A binder for the ribosomal RNA large subunit methyltransferase H of an unclassified Anderseniella faces a chemical problem at this site, where hydrocarbon and aromatic side chains lie among charged ones. It must cover the nonpolar surface without stranding a charge away from both water and a partner. The structures and binding outcomes that follow come from computation, not experiment.

Target sequence: MKLTIAAIGRMKAGPMAELVDTYAQRTRQVGRQAGISALNVVDFAESRKTSASARAAEEAALLIDAAPSGAVLIVLDERGKSFNTAEFAGIIKKELESGTQDLVFAVGGPDGHAPEIRKNARYMVSFGHMTWPHMLARVLLAEQIYRVVTILVNHPYHRD

Starting binder, a 63-residue minibinder: MIDELKRLLKEFEEKAEQDDDEAFQKLAKLIKEYAQHIVDNPDNFSDGAIESTMLVMKIYINQ

Predicted starting complex, target first:
Amino acid sequence: MKLTIAAIGRMKAGPMAELVDTYAQRTRQVGRQAGISALNVVDFAESRKTSASARAAEEAALLIDAAPSGAVLIVLDERGKSFNTAEFAGIIKKELESGTQDLVFAVGGPDGHAPEIRKNARYMVSFGHMTWPHMLARVLLAEQIYRVVTILVNHPYHRD
Amino acid sequence: MIDELKRLLKEFEEKAEQDDDEAFQKLAKLIKEYAQHIVDNPDNFSDGAIESTMLVMKIYINQ
Repeated sequence: MKLTIAAIGRMKAGPMAELVDTYAQRTRQVGRQAGISALNVVDFAESRKTSASARAAEEAALLIDAAPSGAVLIVLDERGKSFNTAEFAGIIKKELESGTQDLVFAVGGPDGHAPEIRKNARYMVSFGHMTWPHMLARVLLAEQIYRVVTILVNHPYHRD
Repeated sequence: MIDELKRLLKEFEEKAEQDDDEAFQKLAKLIKEYAQHIVDNPDNFSDGAIESTMLVMKIYINQ
């Protein structure tokens, strides 16, 4: 199964970008034992439309188009379910067991998500309000994905 | 709400100190710096920002 983080907002070079890359590389290395072959990270520029709803709609189209045919979409949205690490692991394990080929995590921009992306979501999860620095939210997501992979293979990175 | 954030920040710091992973320590530092900035400047942050920061710290406290 390939994992993808699809996010609105270009990440600048720096400590946050380095952490995302570190966790993506570790996920590839450790995830092979669990049938996880990649963690890809793609970003898109924020929409320049004049209204919040128009920006969110343009951004939703970009995120949906980043998902391959038959991909399962997990949407990060403040209205989604708050998860602990074990619950997040349960979602990823379920999709592995179901034979899912692509699992895509969609991270919205400052205007949040348009209805179209919620309609396409298999799961909606929350790390809180979108007032979090959205670059830090992406690092958190990459770390939690790696941590879940380490739980699935009993790697000592996660300690109870 | 700020008093709860301070308590969670202390607990998060203690939990993070038990982890020797270099990448996690860098992430934990970013989380601590953001949370400390809210603690030091509470009027500059919405209730949503404070609640989100507490939620993130709870993810790692409650592992």

The starting binder meets the target mainly through its second and third helices. Each step places several mutations in the current lead, the best binder so far, so their individual effects can only be inferred.

## Step 1: Y34F+G48K+Q63D

Binder Y34 rests on target P133, G48 grazes target H129 and T131, and Q63 hydrogen-bonds to target T85 and R147. It seems from the prediction that these mutations together matter little for binding, and the lead is unchanged. F34 adds target W132 and K48 lies against target H129, while D63 finds no steady partner. Gains and losses may cancel, and the Y34 hydroxyl appears dispensable.

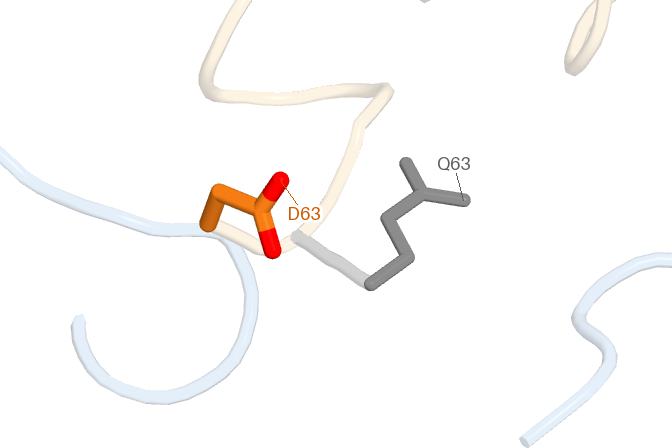
Q63D, with the old binder laid onto the new pose, the old side chain gray and the new orange; no target residue, blue in other close-ups, is near enough to appear. The close-ups each come from a single predicted structure, whose polar contacts are dashed; the text goes by what most predictions agree on, which may be fewer bonds.

## Step 2: D21N+S46P+L55F+Q63G

Binder D21 forms a salt bridge with target R26, S46 brushes target T131, L55 lies on target F127, and Q63 bonds to target T85 and R147. With these mutations, predicted binding comes out far weaker than for the current lead. P46 meets target T131 and F55 adds target S82, but N21 holds R26 by only a hydrogen bond and G63 makes little contact. Weakening both polar anchors plausibly outweighs the added packing.

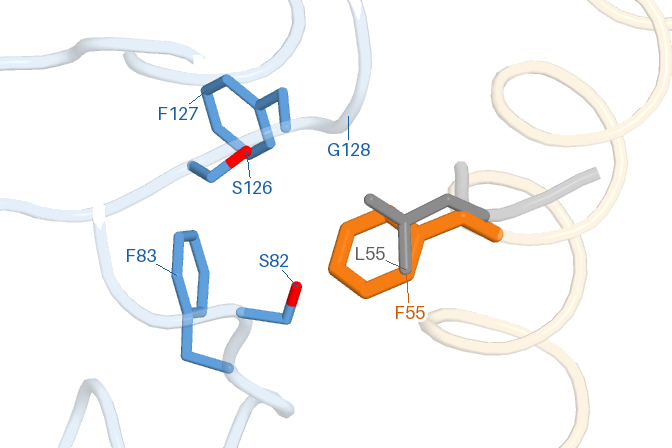
L55F beside target S82, F83, F127 and G128.

## Step 3: A23K+T53L+V56L

Binder A23 touches target Y23, T53 skims target W132, and V56 sits against target W132 and L140. According to the prediction, the mutations make the binder much worse at holding the target. No reliable pose emerges. All the replacements are larger, so crowding is possible, but no contacts are available to confirm it.

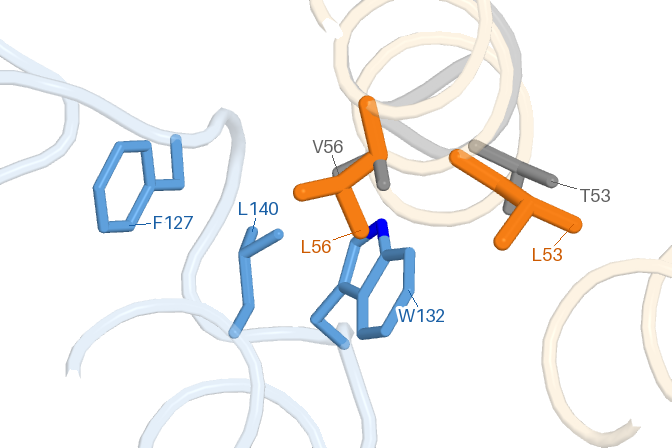
V56L and T53L laid onto the earlier pose, near target F127, W132 and L140.

## Step 4: F24Y+L55F+Y60K

Binder F24 has a backbone hydrogen bond to target Y23, L55 touches target F127, and Y60 lies on target L140 and E143, hydrogen-bonding to the latter. In the model, this combination seems favorable to binding, and it becomes the current lead.

Y24 now rests against target E143, K60 forms a salt bridge with that glutamate, and F55 spreads over target S82, F127 and G128. Binder I31 also reaches target W132. Charge pairing and a broader nonpolar contact probably both help, although L55F did not rescue step 2.

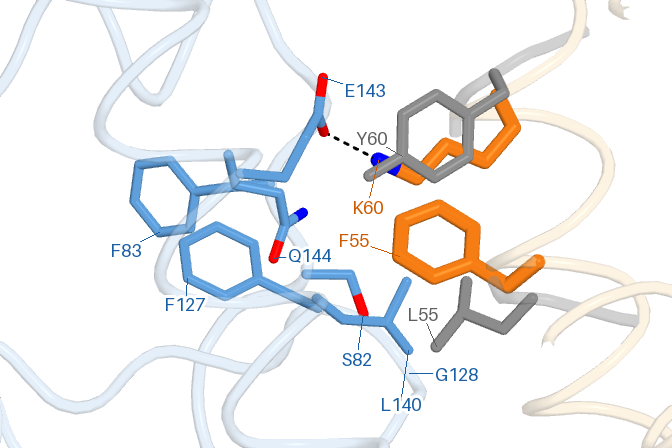
L55F and Y60K among target S82, F127, G128, L140 and E143.

## Step 5: D21N+Y24E+Y34L+T53Y

Binder D21 pairs with target R26, Y24 contacts target E143, Y34 covers target W132, P133 and L136, and T53 hydrogen-bonds to W132. With these changes, computed binding is far weaker than for the current lead. The pose is too uncertain to read, but E24 could put a negative charge beside target E143 just as N21 gives up a salt bridge.

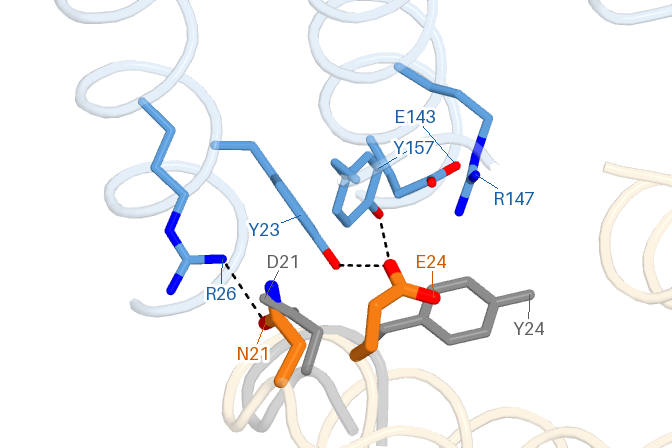
Y24E and D21N near target Y23, R26, E143 and Y157.

## Step 6: D21N+A49Q+T53Y

Binder D21 and T53 engage target R26 and W132, while A49 only grazes target T131. The prediction makes this binder much worse at holding the target. Q49 gains contact with T131, but N21 bonds to R26 without a charge, and Y53 touches W132 without a hydrogen bond. Binder I31 and Y34 lose that tryptophan, suggesting that the bulky Y53 displaces its neighbors.

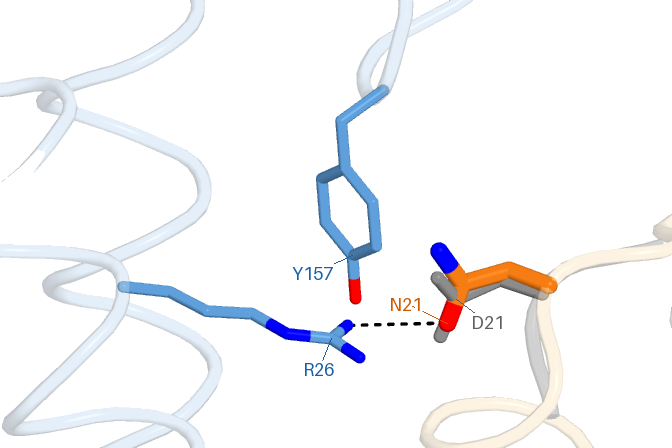
D21N beside target R26 and Y157.

## Step 7: A23L+A49S+I59L+K60E

Binder A23 contacts target Y23, A49 skims target T131, I59 lies on target F127, and K60 pairs with target E143. These mutations seem strongly unfavorable to predicted binding. L23 spreads over target L19, T22, Y23 and R26, S49 gains a backbone hydrogen bond to T131, and L59 moves to target N84 and Q144. E60, however, faces the like charge of E143, and this repulsion likely outweighs the new contacts.

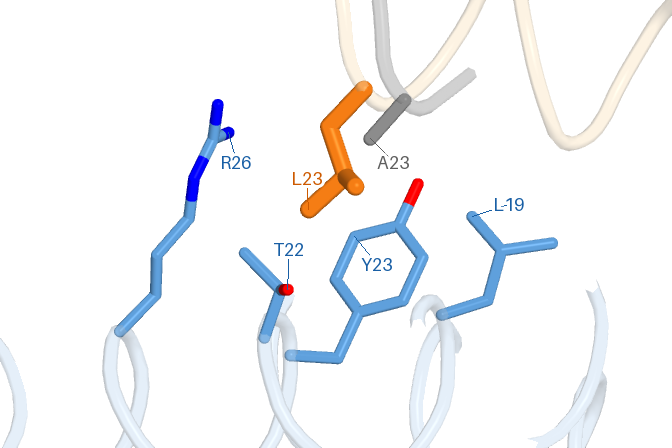
A23L beside target L19, T22, Y23 and R26.

## Step 8: V56A+M57W+K60N

Binder V56 touches target G128, H129 and W132, M57 also meets W132, and K60 pairs with target E143. With these mutations, modelled binding comes out far below that of the current lead. A56 retains only W132, W57 has no lasting contact, and N60 hardly reaches E143. Lost packing and a lost salt bridge probably both contribute.

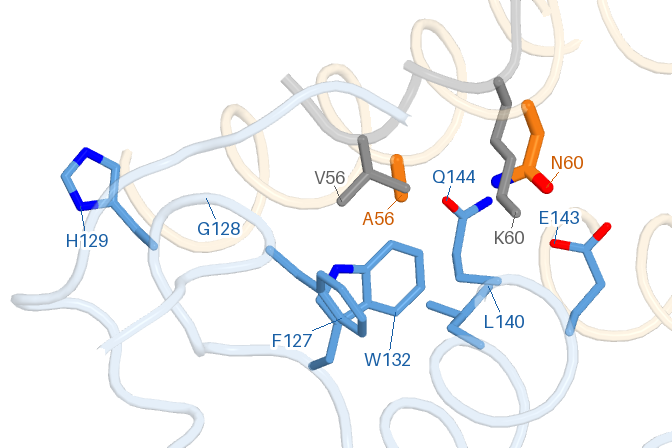
V56A and K60N near target G128, H129, W132, L140 and E143.

## Step 9: D21E+I31S+F55Y

Binder D21 contacts target R26 and Y157, I31 lies against target W132 and L140, and F55 covers target S82, F127 and G128. According to the prediction, the mutations leave the binder much worse at holding the target. E21 keeps the salt bridge but loses Y157, S31 makes only glancing contact, and Y55 has no steady partner. Adding polar groups to these nonpolar contacts is a likely cause.

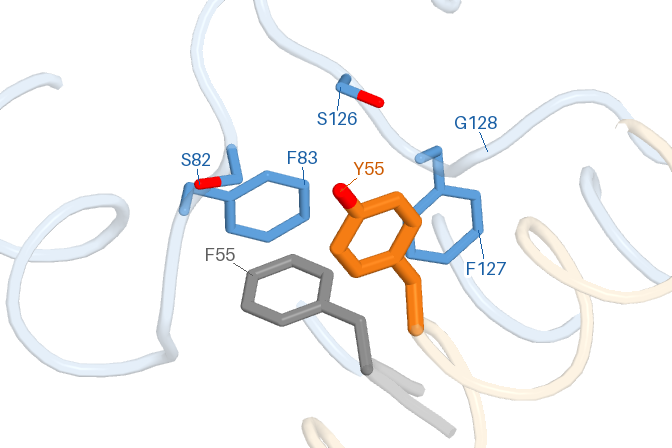
F55Y near target S82, F83, F127 and G128.

## Step 10: D19K+Y24Q+A49I+F55Y

Binder D19 and A49 graze target R147 and T131 respectively, Y24 rests on target E143, and F55 covers target S82, F127 and G128. In the model, this set seems highly unfavorable to binding. The pose shifts, with Q24 moving to target Y157 and Y55 losing S82, while K19 and I49 contribute little. Binder L27 and I31 also lose contacts, so the cost may lie in a disturbed overall fit.

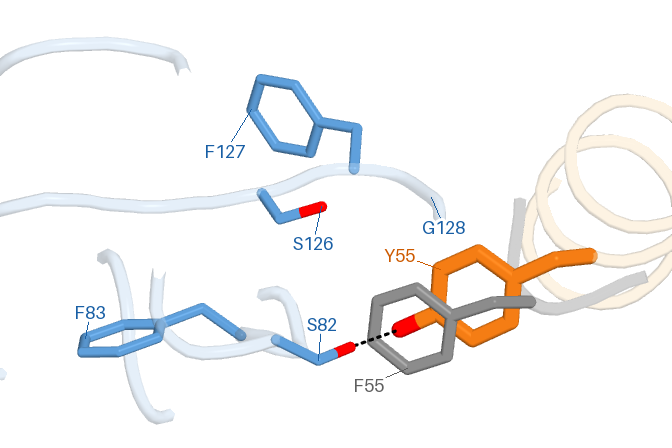
F55Y beside target S82, S126, F127 and G128.

## Step 11: L30Y+M57L+I59L+Q63D

Binder L30 touches target M16 and L136, M57 meets target W132, I59 lies on target F127, and Q63 contacts target T85 and R147. With these mutations, predicted binding comes out stronger than for the current lead, and all are carried forward.

Y30 extends to target L19, L59 moves to target N84, and L57 has no steady contact. D63 forms a salt bridge with R147 and a hydrogen bond to T85, despite lying near target E143. Binder S52 gains hydrogen bonds to target T131 and the G128 backbone. The larger ring and the new charge pair are plausible contributors, but D63 found no partner in step 1, so its value apparently depends on its surroundings.

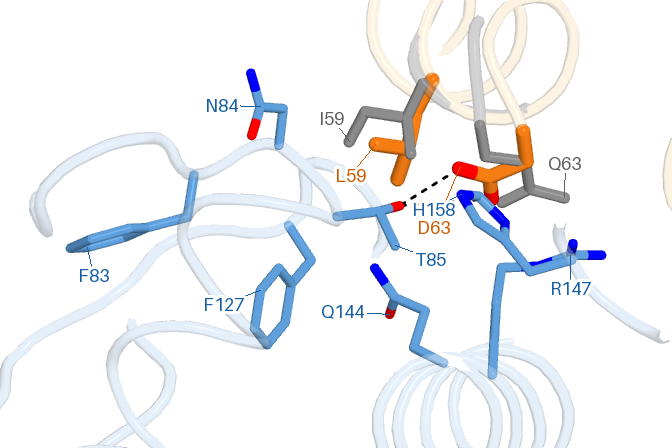
Q63D and I59L among target N84, T85, F127, R147 and H158.

## Step 12: A23V+Y24P+Y30R

Binder A23 touches target Y23, Y24 meets target E143, and Y30 spans target M16, L19 and L136. The prediction makes this variant much worse at holding the target. V23 adds target T22 and R26, but P24 makes little contact, and R30 gives up L19 and L136 while reaching target P15. Removing both rings probably loosens the second helix's fit, and proline may also distort its backbone.

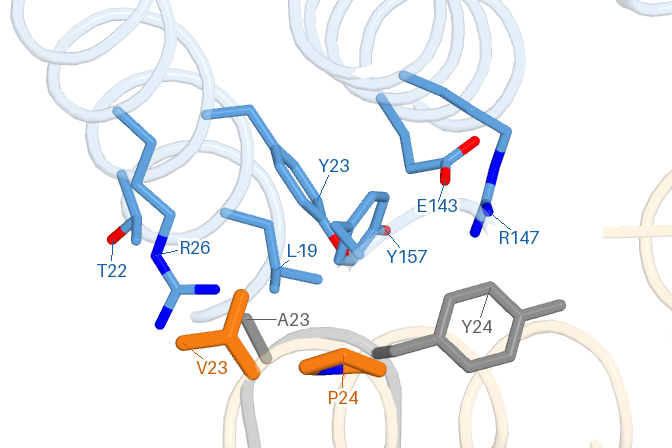
A23V and Y24P near target T22, Y23, R26, E143 and Y157.

## Step 13: A23V+F55I+K60Y+D63Q

Binder A23 touches target Y23, F55 covers target S82, F127 and G128, and K60 and D63 pair with target E143 and R147 respectively. These mutations seem unfavorable to predicted binding. V23 again broadens its contact, but I55 retains only G128. Y60 and Q63, the starting residues, offer hydrogen bonds in place of salt bridges. Neutral partners may preserve part of what the charges provide.

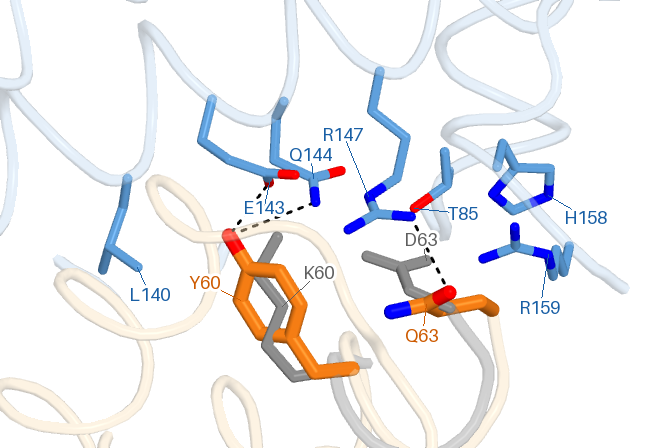
D63Q and K60Y among target T85, L140, E143, Q144 and R147.

## Step 14: L27R+T53M+K60I

Binder L27 sits on target V139, L140 and E143, T53 touches target W132, and K60 pairs with E143. With these changes, computed binding is far weaker than for the current lead. No dependable pose results. Although arginine could in principle pair with E143, R27 would bring its charge against hydrocarbon side chains, and I60 cannot form a salt bridge.

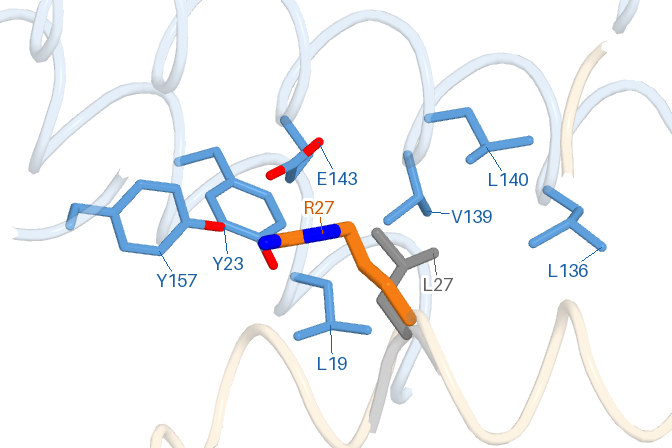
L27R laid onto the earlier pose, near target L136, V139, L140 and E143.

## Step 15: L27E+Y34I+A49G

Binder L27 lies on target V139, L140 and E143, Y34 covers target W132, P133 and L136, and A49 brushes target T131. According to the prediction, the binder becomes much worse at holding the target. The model settles on no clear pose. E27 would be partly buried beside another acid, which may be the main cost, although losing the ring at 34 could add to it.

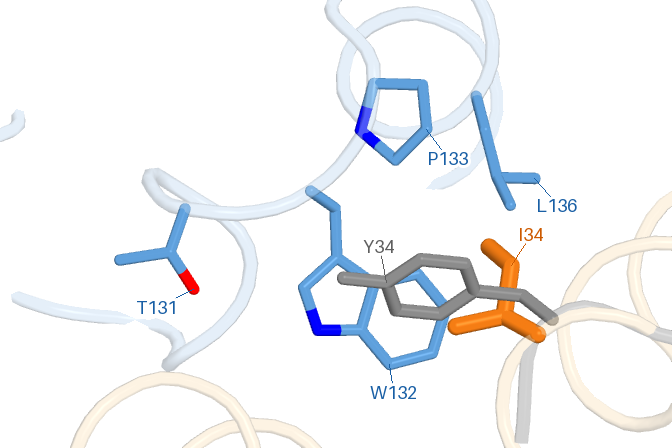
Y34I laid onto the earlier pose, near target W132, P133 and L136.

## Step 16: D21T+L27K+Y34E

Binder D21 pairs with target R26, while L27 and Y34 cover the largely nonpolar surface around target V139 and P133. In the model, these mutations seem strongly unfavorable to binding. The pose is again unresolved. Charges of either sign at 27 accompany this outcome, suggesting that burying a charge is the difficulty, though T21 and E34 may share the blame.

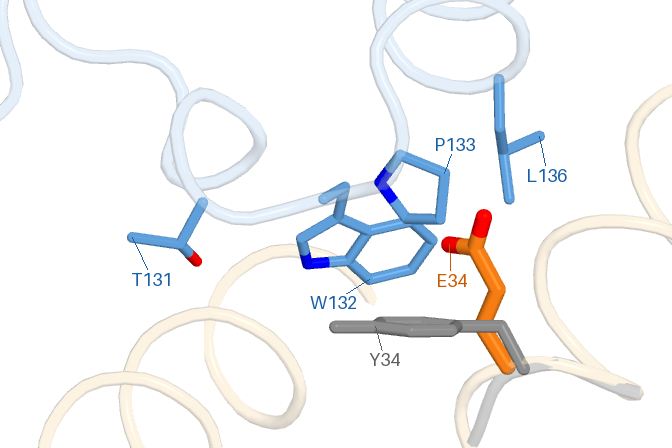
Y34E laid onto the earlier pose, near target W132, P133 and L136.

## Step 17: Y24K+K26A+K60P

Binder Y24 and K60 both engage target E143, and K26 lies along target L19. With these mutations, predicted binding comes out far weaker than for the current lead. A26 keeps L19, but K24 turns to target Y157, near the like charge of target R147. P60 moves to target T85 and H158. The abandoned E143 contacts and a proline in the third helix are likely costs.

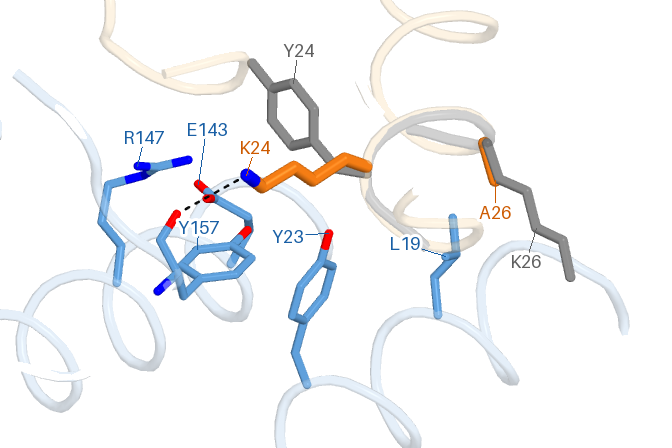
Y24K and K26A near target L19, Y23, E143, R147 and Y157.

## Step 18: L27Y+I31F+A49Y+L59T

Binder L27 touches target V139, L140 and E143, I31 meets target W132 and L140, A49 skims target T131, and L59 rests on target N84. The prediction makes this binder much worse at holding the target. Y27 and T59 keep the same partners and Y49 adds target H129, but F31 loses L140. Binder Y30 leaves target L136 and binder S52 loses its hydrogen bonds, suggesting that the added rings overfill the interface.

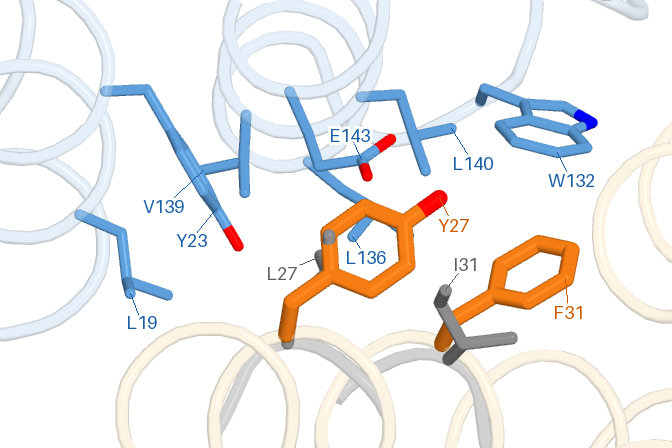
L27Y and I31F among target W132, L136, V139, L140 and E143.

## The resulting binder

The best design overall comes from step 11 and carries F24Y+L30Y+L55F+M57L+I59L+Y60K+Q63D. It is predicted to bind far better than the starting binder, with a confidently modelled interface.

Final sequence: MIDELKRLLKEFEEKAEQDDDEAYQKLAKYIKEYAQHIVDNPDNFSDGAIESTMFVLKLKIND

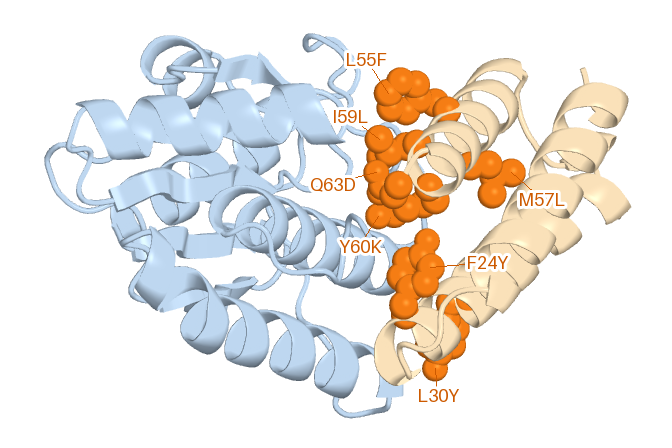
The final complex, with the target pale blue, the binder pale orange and the side chains that differ from the start as orange spheres.

The predictions favor a closely fitted nonpolar center. Medium or small aliphatic side chains at binder positions 27, 31 and 56 cover target W132, V139 and L140. Aromatic rings surround them: binder Y24 against target E143, Y30 across target M16, L19 and L136, tyrosine or probably phenylalanine at 34 over target P133, and F55 on target F127. Small residues suit binder positions 23, 49, 52 and 53, with S52 supplying hydrogen bonds.

Around this center, the predictions favor complementary charges: binder D21 for target R26, K60 for target E143 and, where the pose allows, D63 for target R147. They disfavor charge at 27, an acid facing E143, tyrosine at 55, proline in the contacting helices and extra bulk near target W132, although each of these preferences is inferred from mutations made in combination.